# Designing a minibinder against a phage repressor domain

The surface our binder covers is made mostly of β-strands, with neighbouring loops and a little helix. It mixes hydrophobic side chains with serines and acidic residues. It belongs to a protein from Veronia pacifica, annotated as containing a bacteriophage CI repressor C-terminal domain.

Target sequence: MDFYGLTESNALIVEQSDNRYFIDQSETKPTSGKYRIDIEGSLSVNQIQRLPGKLVIDFNGERLELAESDIKVLGRVAMTMSKD

Starting binder, 89 residues: SILERLMERVKAMGVDPNDPEEKRKGLEKFIKIIAQELGKKVNLASIPPKDMERLESYFSLLLKAIKNGDEELIEIIIALMMRIVKKLN

The predicted pose of the binder on its target:
Amino acid sequence: MDFYGLTESNALIVEQSDNRYFIDQSETKPTSGKYRIDIEGSLSVNQIQRLPGKLVIDFNGERLELAESDIKVLGRVAMTMSKD
Amino acid sequence: SILERLMERVKAMGVDPNDPEEKRKGLEKFIKIIAQELGKKVNLASIPPKDMERLESYFSLLLKAIKNGDEELIEIIIALMMRIVKKLN
């Protein structure tokens, strides 16, 4: 059964800070949104914006410009649940 | 892990972000430390200027992240710097 467009085969649940993220692992080409990414083994969930020829990651107000080839996009956040 | 060791080492360096000479020397030392962890030899003089510019920019942000205690940002910046060093010839 699909929840928020997630399926059993493409769904992933990730907990980070006070949030629970529901990841659609089928969405691996970043455009605009919150994504799970891997940089040399460092895993995180970050807001990404695609600009011509580059990506910008927002990290708590700090903007990090990087080439798309420098990261592996593992999926897009479909839903966020915050801790009460 | 390599990232955990690199985080400990760069914090221990105590680089003053407001001293340009100390900052450049710290960057050069950290590049060599990264290369050592990757089992790689790096000649600082052969690093393409474009890559060195990126490393300088990341290192400046890294020092700011260390000062602010932003552990997640520290880790991701070090990972990006590792990626650059790993791709060097």

In the starting complex, the binder's helix 4 lies across target Ile39, Phe59 and Leu66 and reaches target Glu40 and Asp70. Helices 1 and 3 add contacts alongside it. All structures and binding effects here come from computation, and none has been measured. Each design mutates the best binder so far, which we call the template, and is compared with it.

## Design 1: L80Y

Against the target, the L80Y variant is predicted to perform worse than the template. Binder Leu80, in helix 4, rests against target Ile39 and Leu66. With tyrosine there, no reliable pose emerges, so we cannot read off new contacts. A large, rigid ring with a polar tip may be a poor fit among these aliphatic side chains. We keep leucine.

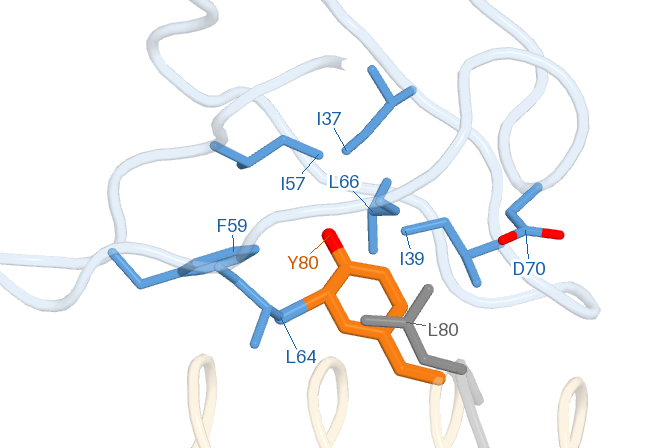
L80Y near target Ile39, Leu64 and Leu66, with the old side chain gray, the new one orange and target residues blue. Throughout, dashed lines are the polar contacts of just the one model drawn; the text goes by what most predictions agree on, which may be fewer bonds.

## Design 2: E72D

With E72D, predicted binding stays about where it was. Binder Glu72, in helix 4, lies against target Phe59. Aspartate keeps the charge on a side chain one carbon shorter. The variant's placement is uncertain, so we cannot say whether that contact survives, and the template is unchanged.

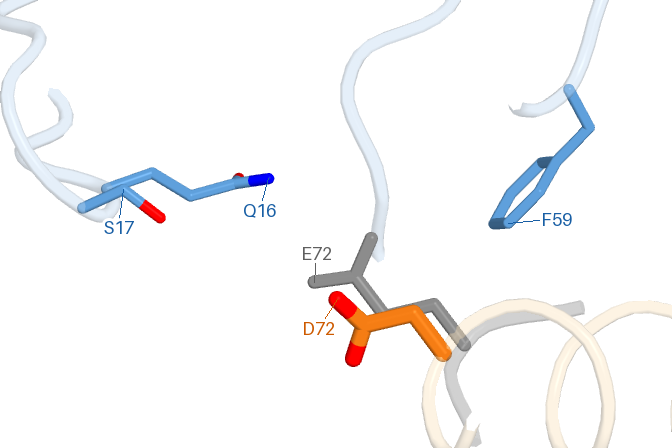
E72D with target Gln16, Ser17 and Phe59.

## Design 3: K86Q

Set K86Q against the template, and the variant is predicted to bind more weakly. Binder Lys86, near the end of helix 4, forms a salt bridge with target Glu40. Glutamine can hydrogen bond but has no charge to pair with a carboxylate. That is a plausible cause, although the variant has no dependable pose in which to check it. Lysine stays.

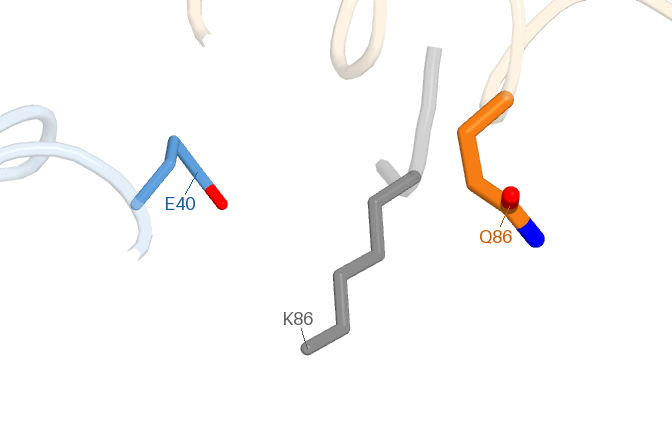
K86Q with target Glu40.

## Design 4: L80I

One would expect the L80I variant to bind much more tightly than the template. Where binder Leu80 touches target Ile39 and Leu66, Ile80 touches Leu64 and Leu66. Binder Ile76 now reaches target Leu64 as well.

Isoleucine is the same size as leucine but branches closer to the backbone, and that shape seems to seat helix 4 better on the hydrophobic strands. The gain comes despite several losses: binder Arg54's salt bridge to target Asp70, binder Leu73's contact with target Glu62, and binder Arg83's hydrogen bond to the target Ser69 backbone. This design becomes the template.

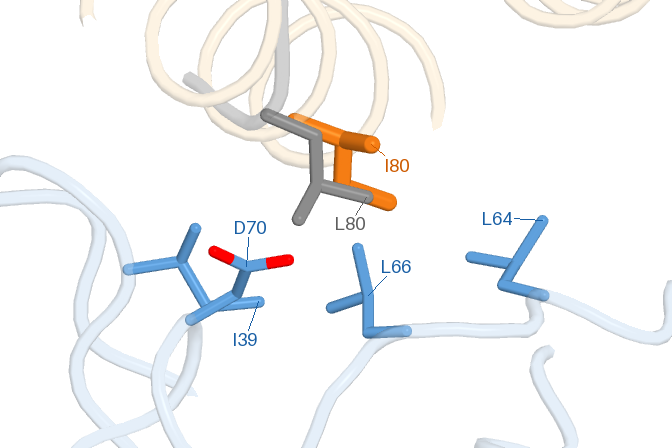
L80I with target Ile39, Leu64, Leu66 and Asp70.

## Design 5: E75K and I80A

The variant carrying E75K and I80A performs far worse than the template in the prediction. Binder Glu75 touches and hydrogen bonds to target Ser42, and lysine reverses its charge. Alanine removes most of the side chain that binder Ile80 sets against target Leu64 and Leu66. Either helix 4 mutation could do harm, but we have no trustworthy pose and cannot divide the blame. Neither is kept.

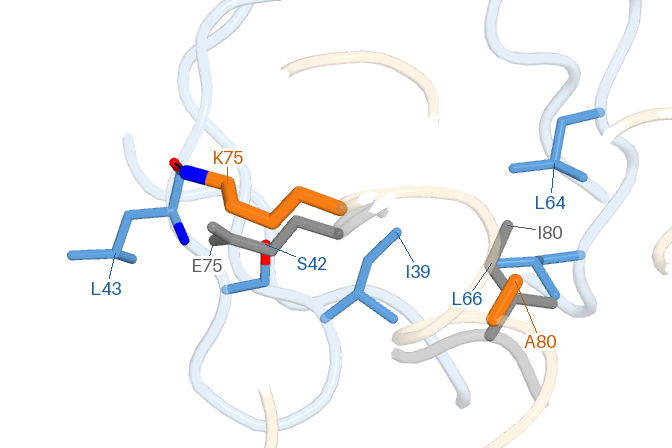
I80A and E75K with target Ile39, Ser42, Leu64 and Leu66.

## Design 6: S57K and I77V

With S57K and I77V together, predicted binding goes up. Neither binder position, 57 in helix 3 or 77 in helix 4, holds a lasting contact with the target before or after, so contacts do not explain the gain. The added positive charge might suit an acidic target, or the smaller valine might adjust how the helices sit together. We cannot credit either alone, and both enter the template.

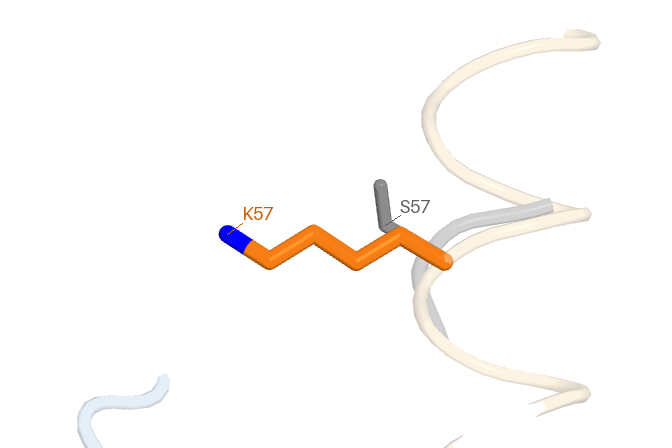
S57K, with no target residue close enough to be drawn.

## Design 7: K86Q

Now compare K86Q with the updated template: the variant is predicted to bind far more weakly. This time we have a pose to inspect. Binder Lys86's salt bridge to target Glu40 is gone, and Gln86 only grazes that residue. The same mutation has now hurt in two backgrounds, which suggests that the charge pair matters. We retain lysine.

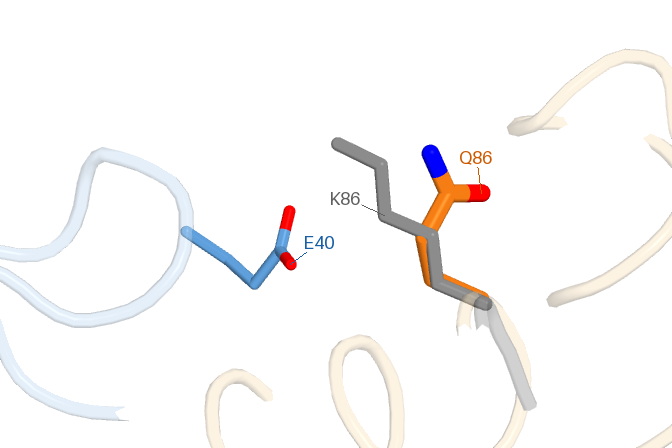
K86Q beside target Glu40.

## Design 8: K87W

We would expect K87W to bind much more weakly than the template. Binder Lys87, at the end of helix 4, forms a salt bridge with target Asp70, whereas Trp87 finds no stable partner. Binder Arg83 regains its hydrogen bond to the target Ser69 backbone, apparently too little to compensate. A neutral aromatic ring seems a poor substitute for a positive charge here, and the template stands.

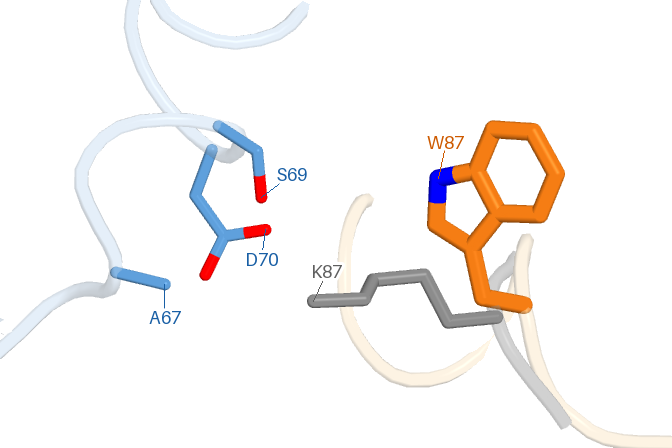
K87W with target Ala67, Ser69 and Asp70.

## Design 9: R83V

Against the target, R83V is computed to do better than the template. Binder Arg83, in helix 4, forms salt bridges with target Glu40 and Asp70. Val83 gives these up but still touches both residues, and it adds a contact with target Leu66. Binder Tyr58 also comes to rest on target Leu64.

Why might losing salt bridges help? Binder Lys86 and Lys87 already pair with the same acids, so the arginine may be partly redundant, while valine extends the hydrophobic contact. We carry R83V forward.

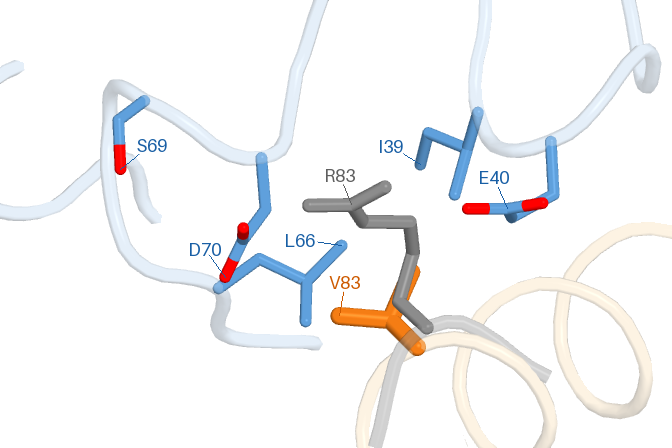
R83V with target Ile39, Glu40, Leu66 and Asp70.

## Design 10: V83A and K87W

When V83A is combined with K87W, predicted binding falls sharply. Binder Ala83 keeps the contact with target Asp70 but no longer reaches Glu40 or Leu66. Binder Trp87 merely brushes target Ser69 and Asp70, without lysine's salt bridge. Binder Tyr58 leaves target Leu64, while binder Leu73 picks up target Glu62. K87W was already very costly alone, so we cannot tell how much the alanine adds. Both are dropped.

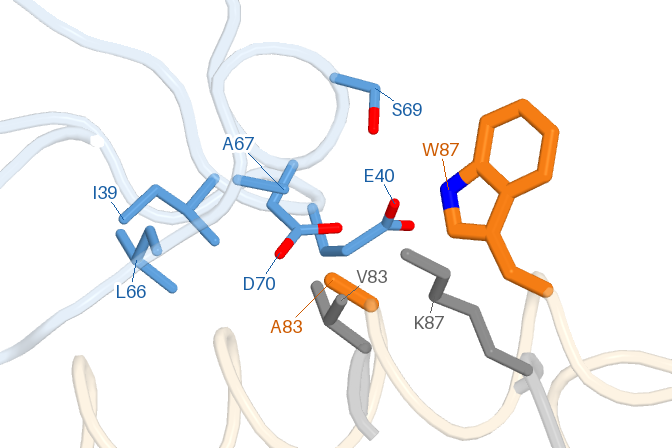
V83A and K87W with target Glu40, Leu66, Ser69 and Asp70.

## Design 11: Y58F

Between Y58F and the template, the variant is predicted to be by far the weaker binder. Binder Tyr58, in helix 3, lies on target Leu64 and hydrogen bonds to the backbone of target Glu65. Phenylalanine lacks the hydroxyl, and its ring sits against target Phe59 and Glu62 instead.

The change spreads along helix 3. Binder Arg54 loses its own hydrogen bond to the Glu65 backbone, and binder Leu61 and Lys64 both let go of target Glu62. Binder Ile76 gains a contact with target Ser44. We infer that the hydroxyl helps hold helix 3 in register, and we keep tyrosine.

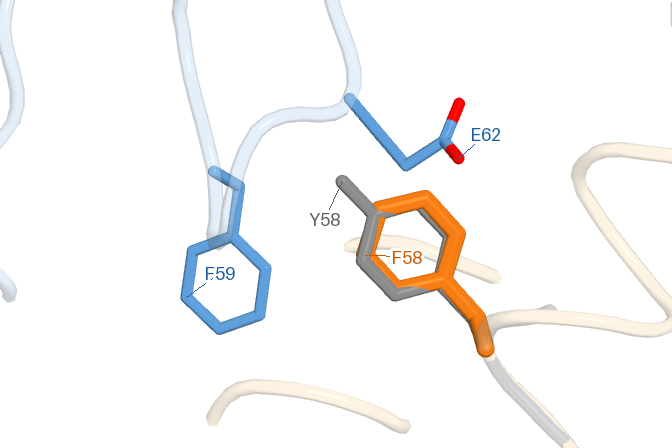
Y58F with target Phe59 and Glu62, the old binder laid onto the new pose.

## Design 12: L61E and V83E

The variant with L61E and V83E is expected to bind far more weakly than the template. Binder Leu61, in helix 3, touches target Glu62, and binder Val83 touches target Glu40, Leu66 and Asp70. Each mutation therefore puts a negative charge next to acidic residues. Repulsion is a reasonable guess, but the pose is unresolved and the two effects cannot be separated. The template stays.

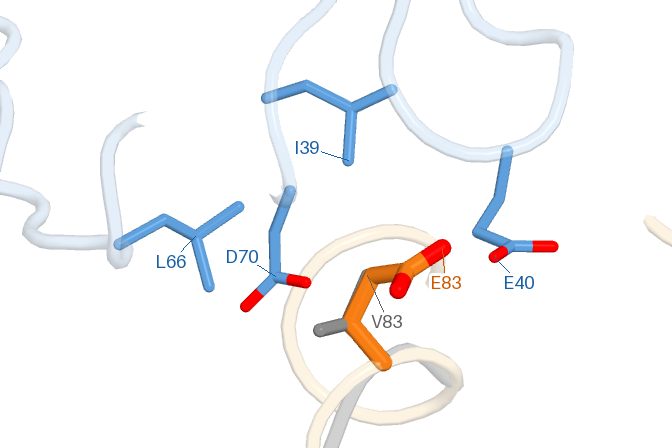
V83E with target Ile39, Glu40, Leu66 and Asp70, the variant laid onto the earlier design's pose.

## Design 13: L3R

L3R performs much worse than the template in the model. Binder Leu3, in helix 1, rests on target Gly41 and Ser42. Arg3 keeps these contacts and adds hydrogen bonds to the backbone of target Glu40 and Gly41, so the contacts alone do not account for the drop. Perhaps shielding a charged group from water costs more than those bonds return. Leucine remains.

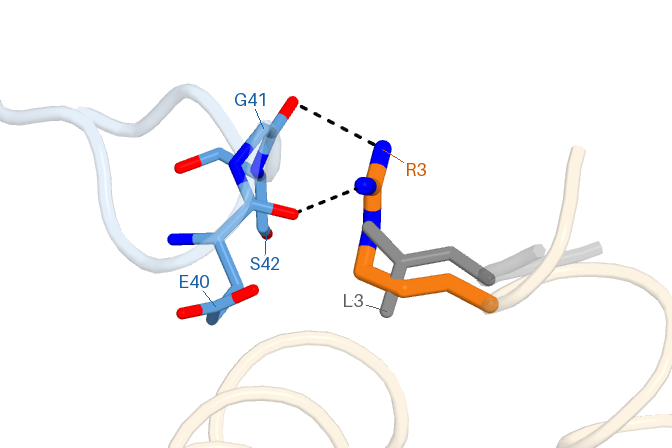
L3R with target Glu40, Gly41 and Ser42.

## Design 14: E72L and L73V

With E72L and L73V, computed binding drops steeply. In the template, binder Glu72 hydrogen bonds to target Ser17 and touches Phe59. Leu72 does neither and lies against target Gln16. Binder Val73 keeps leucine's contact with target Phe59 and adds Asn60.

Binder Ile76 trades target Ile39 and Leu64 for Ser44, and the salt bridge from binder Lys64 to target Glu62 breaks. Helix 4 appears to slip on the hydrophobic patch, though we cannot assign that to one mutation. We keep neither.

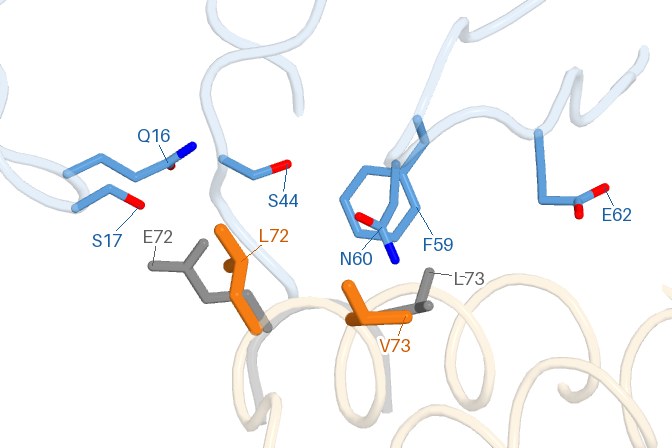
E72L and L73V with target Gln16, Ser17, Phe59 and Asn60.

## Design 15: L73A

Put L73A beside the template, and the variant is predicted to bind much more weakly. Binder Ala73 still touches target Phe59, as leucine does, but the surroundings change. Binder Glu72 leaves Phe59, binder Ile76 leaves target Leu64, and binder Lys64 loses its salt bridge to target Glu62. A hydrogen bond appears between the binder's own Asp70 and target Asn60. Leucine's bulk probably supports the neighbouring contacts, which would also fit the result with valine. The template is unchanged.

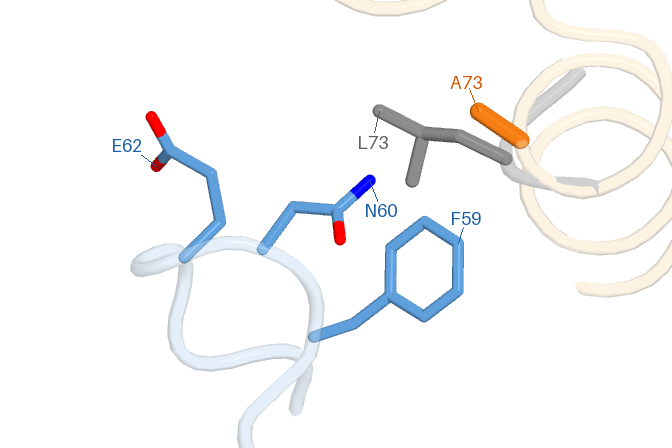
L73A with target Phe59, Asn60 and Glu62.

## Design 16: L3K

One would predict L3K to bind far more weakly than the template. Binder Lys3 hydrogen bonds to the target Glu40 backbone but gives up leucine's contacts with Gly41 and Ser42. Binder Arg54 and Glu72 lose their hydrogen bonds to the target, and binder Ile76 loses target Leu64, while binder Leu73 gains target Glu62. Taken with the arginine result, this suggests that long, positive side chains suit position 3 poorly, even when they find a hydrogen bond. We keep Leu3.

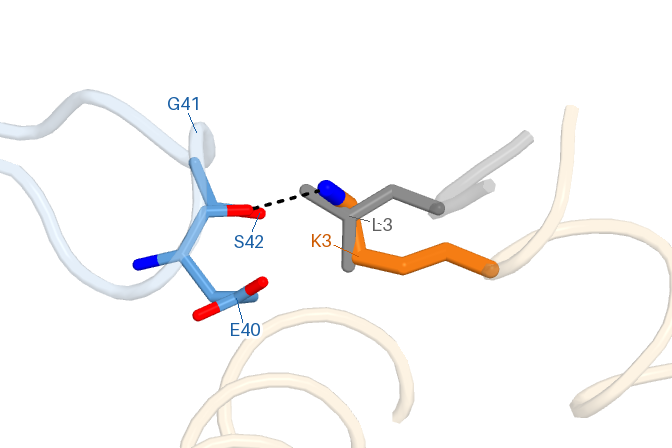
L3K with target Glu40, Gly41 and Ser42.

## Design 17: L61Y

Against the target, L61Y is predicted to fare far worse than the template. Binder Leu61 touches target Glu62, whereas Tyr61 lies on target Leu64. Other contacts form too: binder Asp70 with target Asn60, binder Ile76 with target Ile57, and binder Val77 with target Leu64. However, binder Arg54 loses its hydrogen bond to the target Glu65 backbone. The larger ring may displace helix 3, though the contacts give no clear explanation for so large a drop. The mutation is not kept.

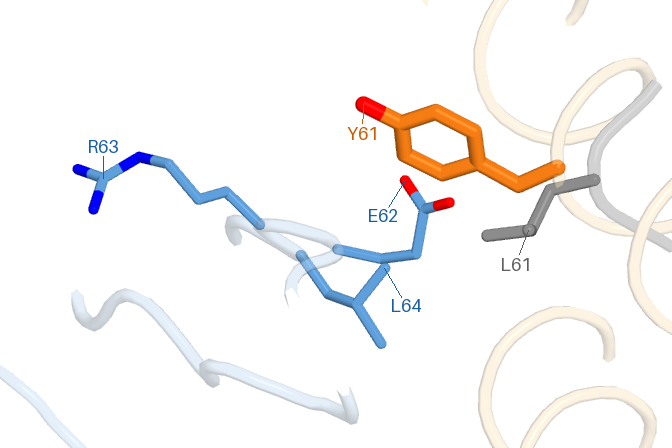
L61Y with target Glu62, Arg63 and Leu64.

## Design 18: E72R

With E72R, predicted binding is essentially unchanged. Like glutamate, binder Arg72 hydrogen bonds to target Ser17 and touches Phe59, and it also reaches Gln16. Since aspartate and arginine both come out level with glutamate, the sign of the charge seems to matter little here. We leave Glu72 in place.

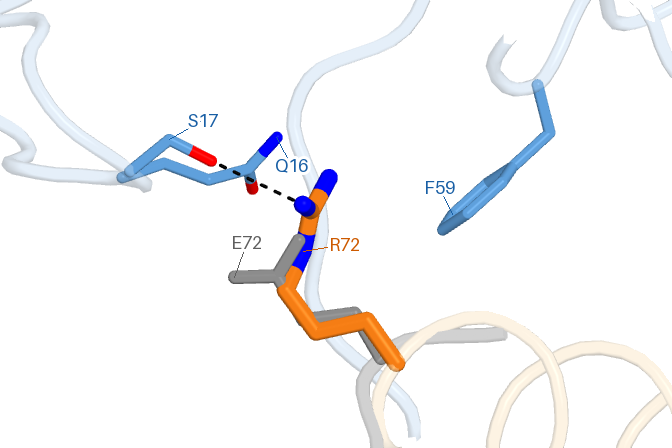
E72R with target Gln16, Ser17 and Phe59.

## The resulting binder

The best overall is design 9, which carries S57K, I77V, L80I and R83V. It is predicted to bind far better than the starting binder, and its interface is modelled with confidence.

Final sequence: SILERLMERVKAMGVDPNDPEEKRKGLEKFIKIIAQELGKKVNLASIPPKDMERLEKYFSLLLKAIKNGDEELIEIVIAIMMVIVKKLN

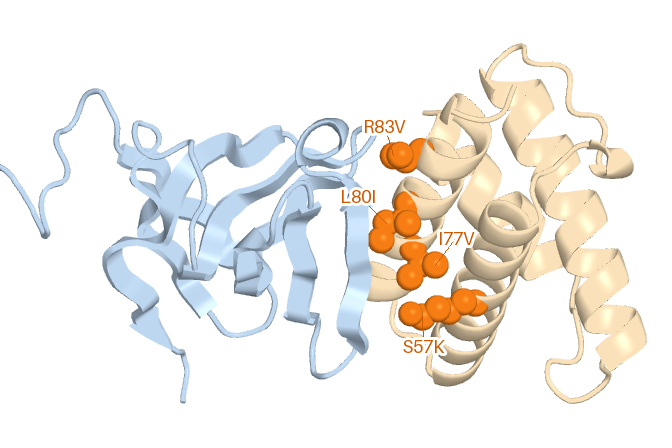
The whole final complex, with the target pale blue, the binder pale orange and side chains that differ from the start as orange spheres.

## What this target wants from a binder

The predictions favor a helix that lays well-fitted aliphatic side chains on target Ile39, Phe59, Leu64 and Leu66. Binder Leu73, Ile76, Ala79, Ile80 and Val83 form this core, although Ile76 and Ala79 are never varied. Shape counts: isoleucine is preferred to leucine or tyrosine at 80, valine to arginine at 83, and leucine to alanine at 73.

Around the core, they favor positive charges at binder 86 and 87, facing target Glu40 and Asp70. On helix 3 they favor tyrosine at 58, with its hydrogen bond to the target Glu65 backbone, and leucine at 61. Leucine is also preferred at binder position 3, against the target's Gly41 and Ser42. Position 72 accepts polar side chains of either charge, and Lys57 and Val77 help as a pair without steady target contact.

The changes to avoid, by these predictions, are tyrosine at binder 61 or 80, arginine or lysine at 3, and loss of the Tyr58 hydroxyl or either lysine at the end of helix 4. Acidic residues at 61 and 83 also look unfavorable, at least together. New contacts alone are a poor guide, since several variants gain them and are still predicted to bind much more weakly.